Engineer: The target is ribosomal protein L24 from Agaricomycotina: MSSPLSKELRSKHTTRSLPIRKDDEVLIVRGKYKGREGKVTQVYRKKWVIHVERVHVEKSNAATVPVGIHPSNVVITNLKLDSDRRAILERKGSKESAKTEKKESGDVEMVE

The starting nanobody, numbered sequentially along its chain, is: QVKLQESGGGLVQPGGSLRLSCASSVPVSSWLRMGWYRQAPGKQRELVAGITSGGGTYYADSVKGRFTISRDDAKNTVFLQMNSLTTEDTAVYYCNAFRYEDDELDYYWGQGTQVTVSS

Predicted structure:
């Protein structure tokens, strides 16, 4: 369940997308809520949606309910970094480099 | 070259008002979203308000009801009307805007304008 990175983050981390996580910051780029931004408050991998801070609808009983946003409709603008996330970024960067070299040599370096 | 230029900051007493402006060197309708962030000394930059290309507005909880964001397409300018100011509103206010073209999201920041609320 992945979302694209912003242009700045793509350059910084040499990858185009990441699995989206709680506390990442996103901008909604398609759909009814296009242009809205906020922190990811929940990720529902089974339902293939996320909730974004302050993106709600009001029910007839005046309660507010979070809107489900599909990850393909958002772009990550700021990453929540921890050790797991840093390891993923490092592996994806290595994989991109190794893939380029593999195309030339035909061999695969299985340990990075 | 895309530029965002803030103006309207200054010194104001608690309970007072200020109106910030952000002039855009390109049509404001071309931005996916324009908005305002602020950063107080020793604190992280935080959202204040935004206005989408479709005209929808949104606000941080701390300013809702006191601040109003608007845009004037003819002037290529976004405004932030700030009412009922308190010392907690003291910060550098930054205009920013997001552009989404060819499946790439990019963003731009202004230089910032100082707002100081003190008696």
């Amino acid at each position: 369940m992945s979302s694209p990175l912003s242009k700045e983050l793509r350059s910084k981390h040499t990858t185009r997308s990441l699995p989206i996580r709680k506390d990442d910051e996103v901008l909604i780029v398609r759909g009814k809520y296009k242009g809205r931004e906020g922190k990811v408050t929940q990720v529902y991998r089974k339902k293939w949606v996320i909730h974004v801070e302050r993106v709600h609808v009001e029910k007839s009983n005046a309660a507010t309910v979070p809107v489900g946003i599909h990850p393909s409709n958002v772009v990550i603008t700021n990453l929540k970094l921890d050790s797991d996330r840093r390891a993923i970024l490092e592996r994806k960067g290595s994989k991109e480099s190794a893939k380029t070299e593999k195309k030339e040599s035909g061999d695969v370096e299985m340990v990075e | 070259q895309v530029k965002l230029q803030e103006s309207g900051g200054g010194l104001v007493q608690p309970g007072g008002s200020l109106r910030l402006s952000c002039a855009s060197s390109v049509p404001v309708s071309s931005w996916l979203r324009m908005g305002w962030y602020r950063q107080a000394p020793g604190k992280q930059r935080e959202l204040v308000a935004g206005i989408t290309s479709g005209g929808g507005t949104y606000y941080a909880d701390s300013v809702k009801g006191r601040f109003t964001i608007s845009r004037d397409d003819a002037k290529n300018t976004v405004f932030l009307q700030m009412n009922s100011l308190t010392t907690e509103d003291t910060a550098v206010y930054y205009c920013n805007a997001f552009r989404y073209e060819d499946d790439e999201l990019d963003y731009y920041w202004g230089q910032g304008t100082q707002v100081t609320v003190s008696s």

Analyst: Everything said here about structures and binding comes from computational prediction, not measurement.

Engineer: What does S to F at position 53, in CDR2, do?

Analyst: It is predicted to be tolerated, with no real gain, so the parent sequence stays. The serine only grazes target K34, and the phenylalanine finds no lasting partner.

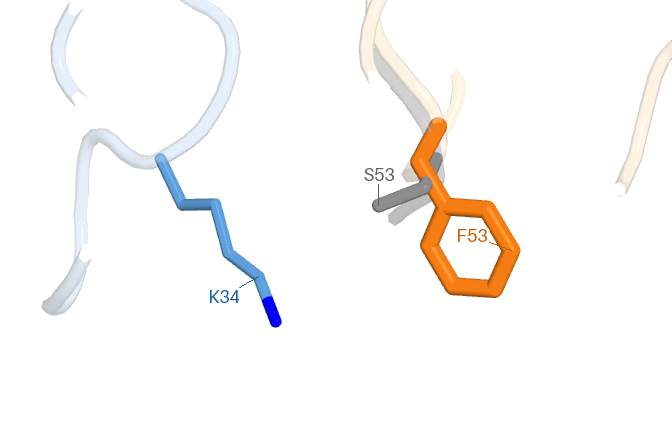
S to F at position 53 near target K34, with the old side chain gray, the new one orange and target residues blue. These views use one predicted model apiece and draw its polar contacts as dashes; the text goes by what most predictions agree on, which may be fewer bonds.

Engineer: How about Y to W at position 58 in CDR2, with L to F at position 105 in CDR3?

Analyst: Computed binding goes down sharply. In the parent sequence, Y58 lies against target R36 and E37 and hydrogen bonds to E37, while L105 rests on target L27 and V75 and makes a backbone hydrogen bond with K7. The mutant has no reliable pose. Either larger ring might fit poorly, but their effects cannot be separated.

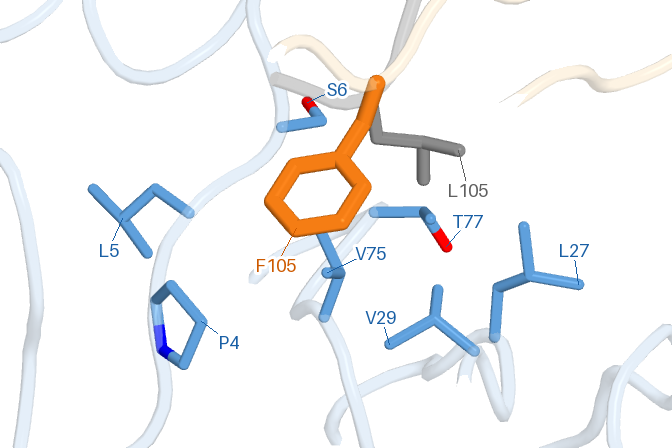
L to F at position 105, with target residues including L27, V29 and V75.

Engineer: And Y to K at position 58, with Y to D at position 100 in CDR3?

Analyst: This mutant is expected to be a much weaker binder, and its placement is uncertain. Y100 normally covers target V29 and hydrogen bonds to R30. Aspartate offers little nonpolar surface for that valine, and K58 would bring a positive charge near target R36. Either could contribute.

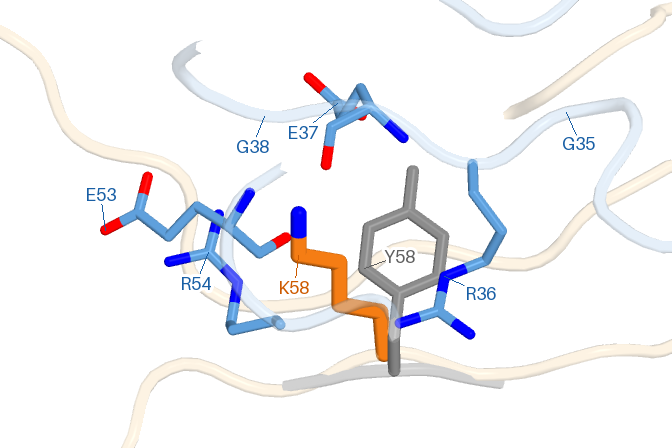
Y to K at position 58, laid onto the parent sequence's pose near target R36, E37 and R54.

Engineer: What about T to G at position 52 and S to F at position 53, both in CDR2?

Analyst: The pair is predicted to be very damaging, leaving no dependable pose. Since F53 alone is tolerated, suspicion falls on G52 or the combination. T52 sits against target G35, and glycine removes that side chain and may loosen the loop.

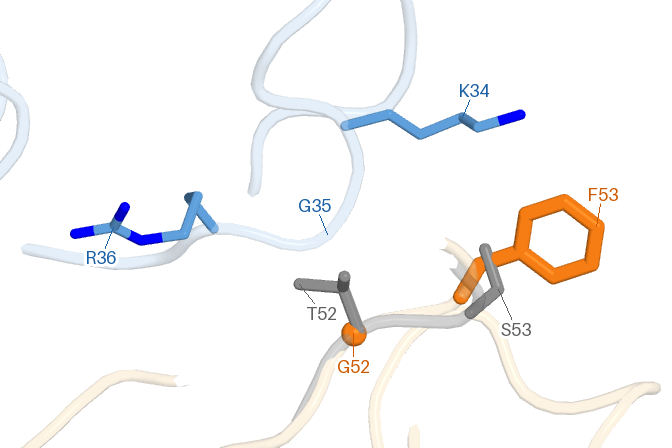
T to G at position 52 and S to F at position 53, laid onto the parent sequence's pose near target K34, G35 and R36.

Engineer: What happens with Y to D at position 58?

Analyst: Predicted affinity is higher, and this becomes the parent sequence. The tyrosine's packing and its hydrogen bond to target E37 give way to a salt bridge with target R36. Binder R33 also settles against E37 and hydrogen bonds to the G35 backbone, and binder L105 reaches target S6. Both the charge pairing and this adjusted fit may help.

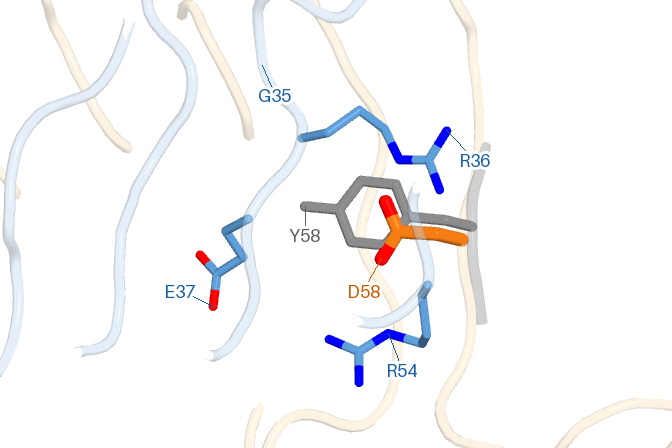
Y to D at position 58, with target G35, R36, E37 and R54.

Engineer: Take R to H at position 33 in CDR1, with L to M at position 105.

Analyst: Computed binding drops steeply, and no convincing pose emerges. Histidine is shorter than arginine and mostly neutral, so it probably cannot keep the salt bridge with target E37. Methionine stays hydrophobic but changes the shape presented to target L27 and V75. Neither edit can be singled out.

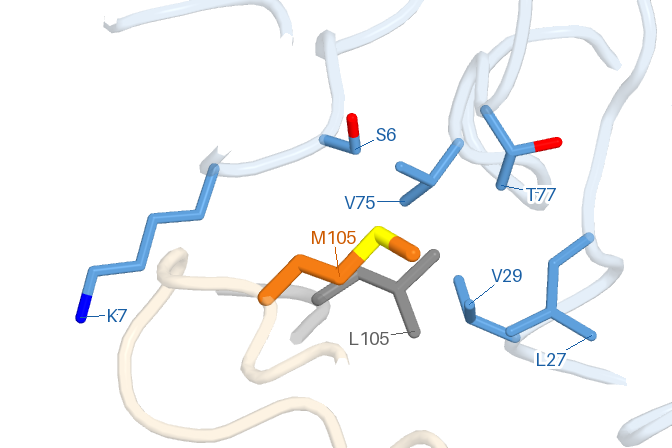
L to M at position 105, with target residues including K7, L27 and V75.

Engineer: How do Y to M at position 100 and D to E at position 103, both in CDR3, fare?

Analyst: The mutant is expected to be a weaker binder. M100 still covers target V29 but cannot supply the tyrosine's hydrogen bond to R30. D103 only brushes target R10 and R30, and E103 holds no stable contact. Binder D58 also loses its salt bridge, so the cost may be spread across the interface.

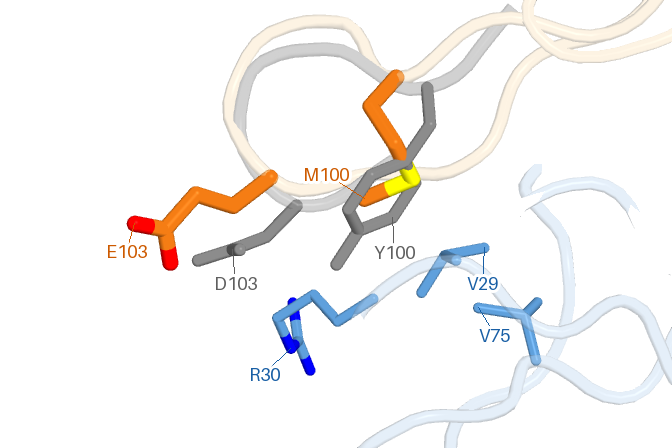
Y to M at position 100 and D to E at position 103, with target V29, R30 and V75.

Engineer: Staying in CDR3, what about F to T at position 98 with E to D at position 104?

Analyst: Predicted affinity is lower. F98 lies on target L27, which the small threonine hardly reaches. D104 stays against target K7 and gains a salt bridge with R10, but binder L105 loses its backbone bond to K7 and binder D58 lets go of R36. The new charge pair apparently does not cover these losses.

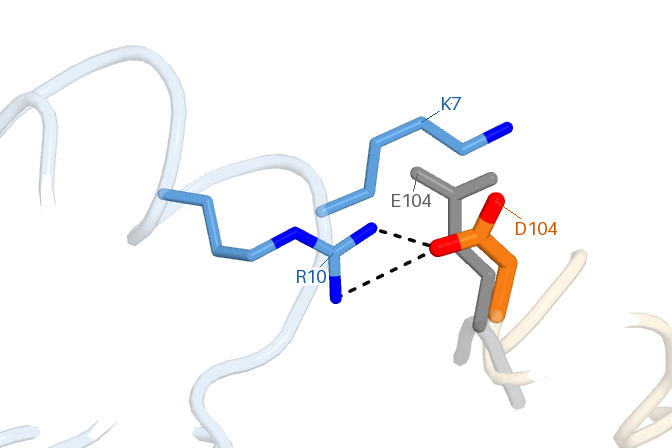
E to D at position 104, with target K7 and R10.

Engineer: What does D to S at position 106 in CDR3 do?

Analyst: It is predicted to be damaging in this parent sequence. Serine still touches target K7 but lacks the charge for the aspartate's salt bridge. Next door, binder Y107 trades its side-chain hydrogen bond to target E8 for a backbone one, and binder R33 stops packing on G35. Any of these could matter.

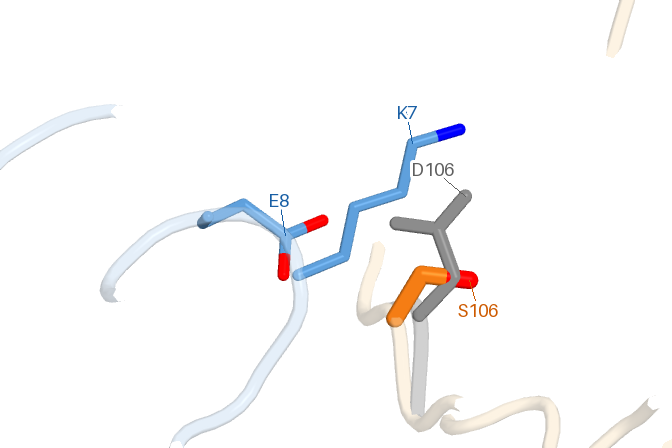
D to S at position 106, with target K7 and E8.

Engineer: And E to D at position 104 by itself?

Analyst: Computed binding goes down. The shorter acid forms a salt bridge with target R10 but no longer lies along K7. Glutamate's extra reach may suit this helix better. This edit could therefore explain some of the loss when paired with T98.

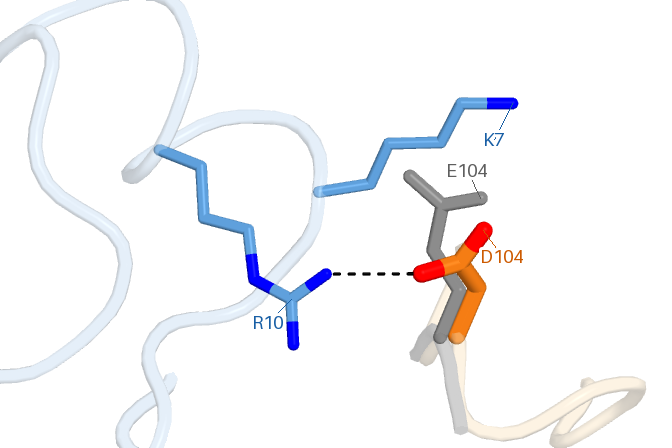
E to D at position 104 as a single edit, with target K7 and R10.

Engineer: What about F to Y at position 98 with Y to T at position 107, both in CDR3?

Analyst: This is expected to be a stronger binder, and both edits enter the parent sequence. Y98 keeps a ring on target L27, extends to T77 and E37, and hydrogen bonds to E37, as its added hydroxyl allows. T107 still touches target E8 but gives up the tyrosine's hydrogen bond there and its contact with S6. The contacts point toward Y98, though neither edit is isolated.

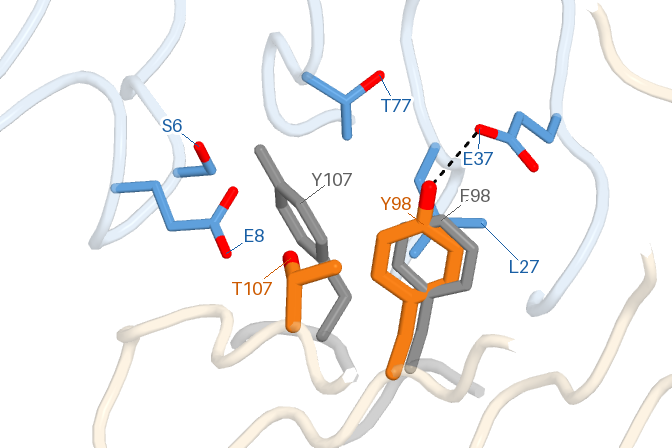
F to Y at position 98 and Y to T at position 107, with target S6, E8, L27, E37 and T77.

Engineer: How does Y to S at position 59 in CDR2 compare?

Analyst: Predicted affinity is about the same, and the edit is not kept. The tyrosine only skims target R54, while the serine hydrogen bonds to it through the backbone. Such a bond needs no particular side chain, which may explain the indifference.

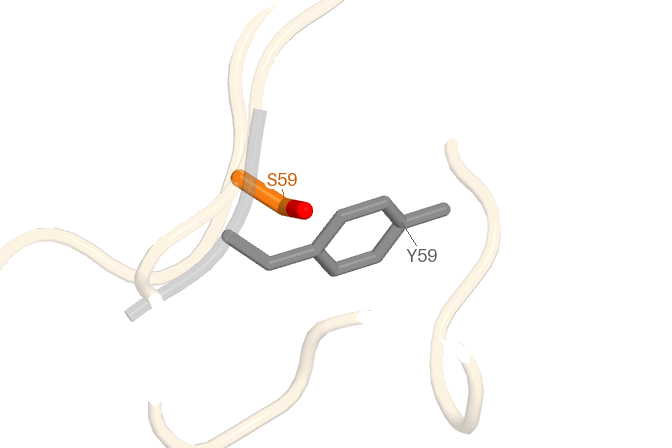
Y to S at position 59, with no target residue close enough to be drawn.

Engineer: And Y to R at position 98?

Analyst: It is predicted to be tolerated but no better, so tyrosine stays. Arginine's long stem still lies on target L27 and T77, and its charged tip makes a salt bridge with E37 in place of the hydrogen bond. Binder D58 loses its bridge to R36, perhaps offsetting any gain.

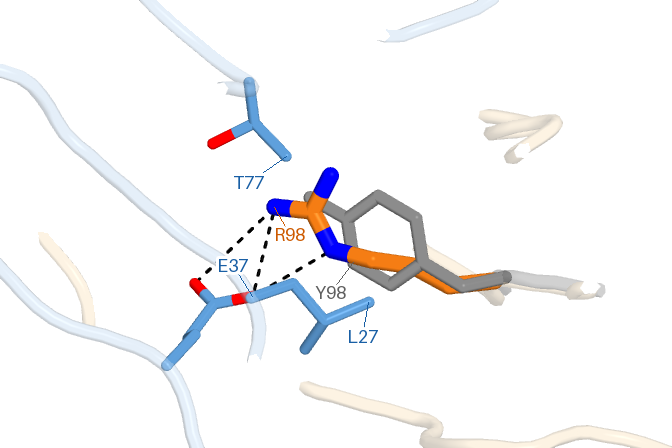
Y to R at position 98, with target L27, E37 and T77.

Engineer: What comes of D to G at position 58?

Analyst: The mutant is expected to be a weaker binder. Glycine makes no steady contact where aspartate pairs with target R36, and binder Y98 stops packing against E37. Simply clearing away the original tyrosine's bulk therefore seems insufficient to explain aspartate's advantage.

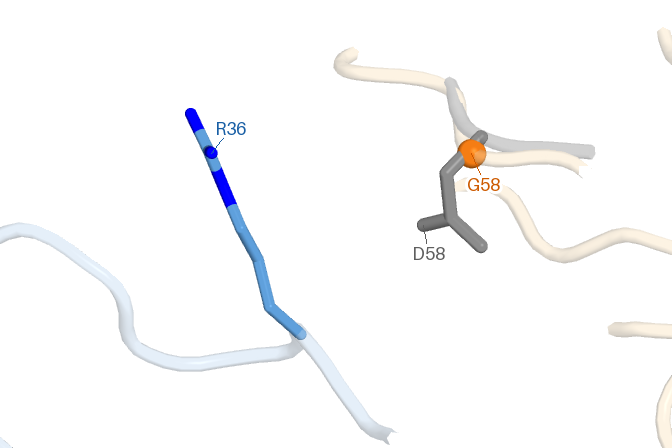
D to G at position 58, with target R36.

Engineer: How about L to V at position 32 in CDR1?

Analyst: Computed binding is essentially unchanged, and the parent sequence stands. Leucine touches target L27, V29, K34 and G35, whereas valine reaches only K34. The lost packing has surprisingly little effect, and the contacts do not show why.

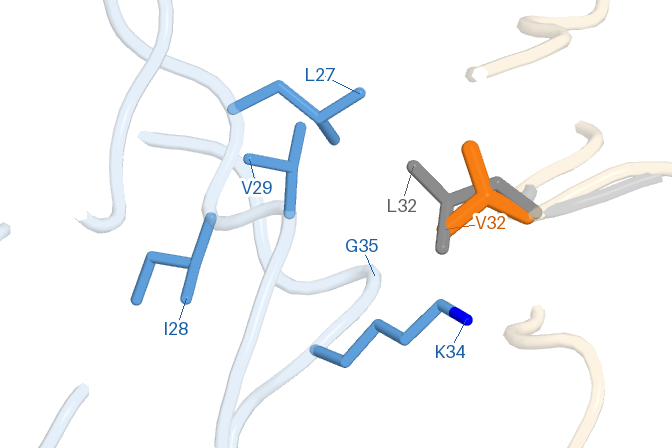
L to V at position 32, with target residues including L27, V29, K34 and G35.

Engineer: What about D to E at position 58 with L to H at position 105?

Analyst: Predicted affinity is far lower, with no trustworthy pose. E58 keeps the charge that pairs with target R36, although it is longer. H105 brings a polar ring to the nonpolar target L27 and V75. That seems the likelier problem, but the pair cannot prove it.

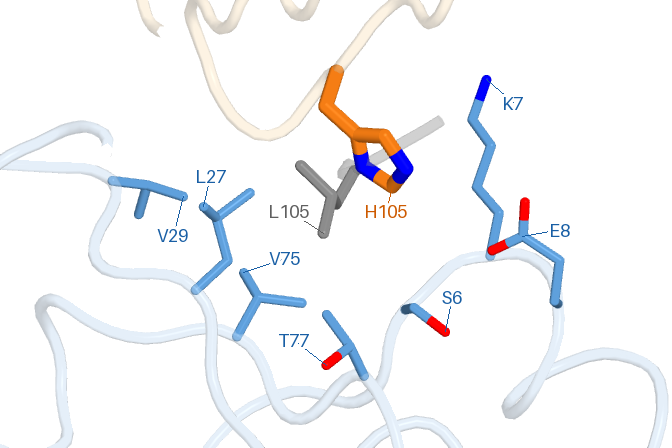
L to H at position 105, with target residues including L27, V29 and V75.

Engineer: What does D to S at position 106 do in the present parent sequence?

Analyst: Here it is predicted to be advantageous, and it is carried forward. The salt bridge with target K7 goes, and serine only grazes K7 and E8. Elsewhere, binder framework residue L47 meets target E37 and binder D58 packs against R36, while some contacts fade, including Y100's hydrogen bond to target R30. The contacts do not clearly explain the gain. The same edit lowers computed binding before Y98 and T107 arrive, so its effect seems to depend on them.

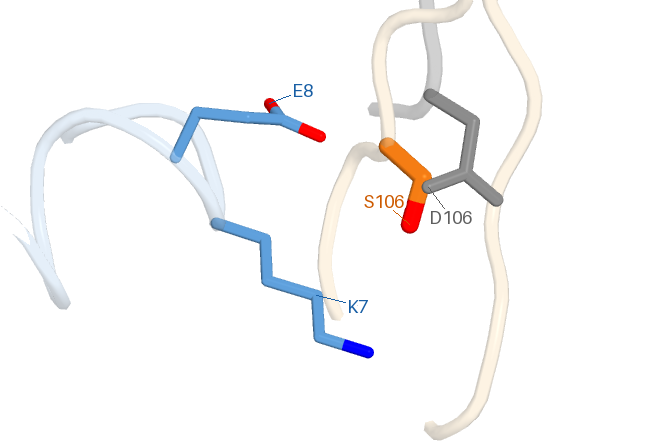
D to S at position 106 in the newer parent sequence, with target K7 and E8.

Engineer: And L to D at position 105?

Analyst: Computed binding falls a long way. Aspartate leaves target L27 and V75 for S6 and K7 and forms a salt bridge with R10. The pose shifts, and binder Y37 and L47 stop packing on target E37. Even an added bridge from binder D103 to target R30 does not compensate, suggesting that leucine's hydrophobic fit anchors the loop.

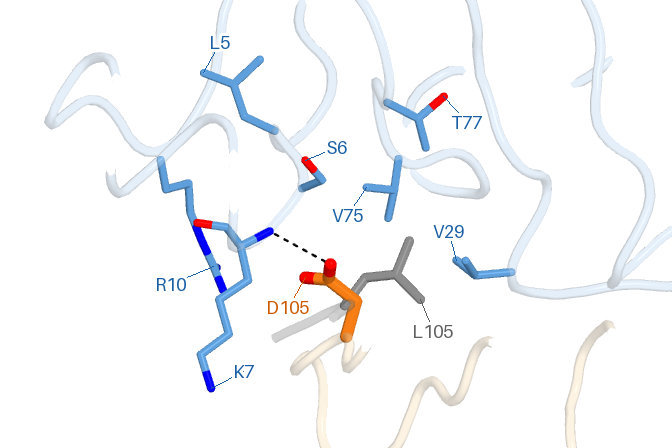
L to D at position 105, with target residues including S6, K7, R10 and V75.

Engineer: What about L to M at position 32?

Analyst: It is predicted to be tolerated, without improvement, so leucine remains. Methionine keeps target V29 and K34 but loses L27. As with valine, the exact hydrophobic shape seems to matter little here.

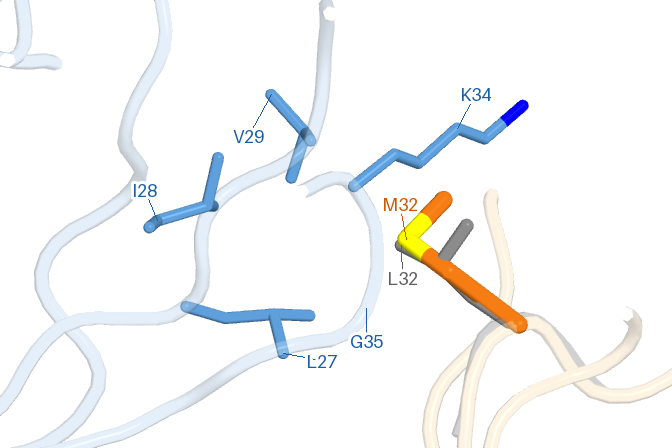
L to M at position 32, with target residues including L27, V29 and K34.

Engineer: Which design comes out best overall?

Analyst: The one with Y to D at position 58, F to Y at position 98, D to S at position 106 and Y to T at position 107. It has a confidently modelled interface and is expected to be a much stronger binder than the start: QVKLQESGGGLVQPGGSLRLSCASSVPVSSWLRMGWYRQAPGKQRELVAGITSGGGTDYADSVKGRFTISRDDAKNTVFLQMNSLTTEDTAVYYCNAYRYEDDELSTYWGQGTQVTVSS

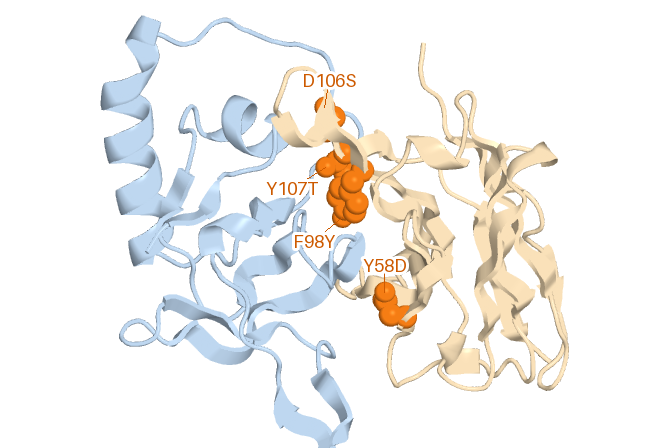
The final complex, with the target pale blue, the binder pale orange and side chains that differ from the start as orange spheres.

Engineer: So what does this target want from a binder?

Analyst: The predictions favor nonpolar cover for target L27 and V75, with polar partners alongside. Binder position 105 supplies that cover and a backbone bond to target K7. Leucine looks best there: every mutant replacing it has far lower predicted affinity, though only aspartate is tested alone. Position 98 favors a large side chain, tyrosine or arginine, that spans L27 and T77 and bonds to E37.

Target E37 is also held by binder R33 and Y37, while its neighbor R36 favors aspartate at binder position 58. Near the target helix bearing K7 and R10, glutamate at 104 is preferred to aspartate. Serine at 106 is favored only with Y98 and T107 present. Binder T52 on target G35 and Y100 on V29 look worth keeping, on evidence from paired edits, whereas positions 32, 53 and 59 accept the substitutions tried.

The predictions argue against glycine at 52 or 58, and above all against trading the hydrophobic contact at 105 for a salt bridge.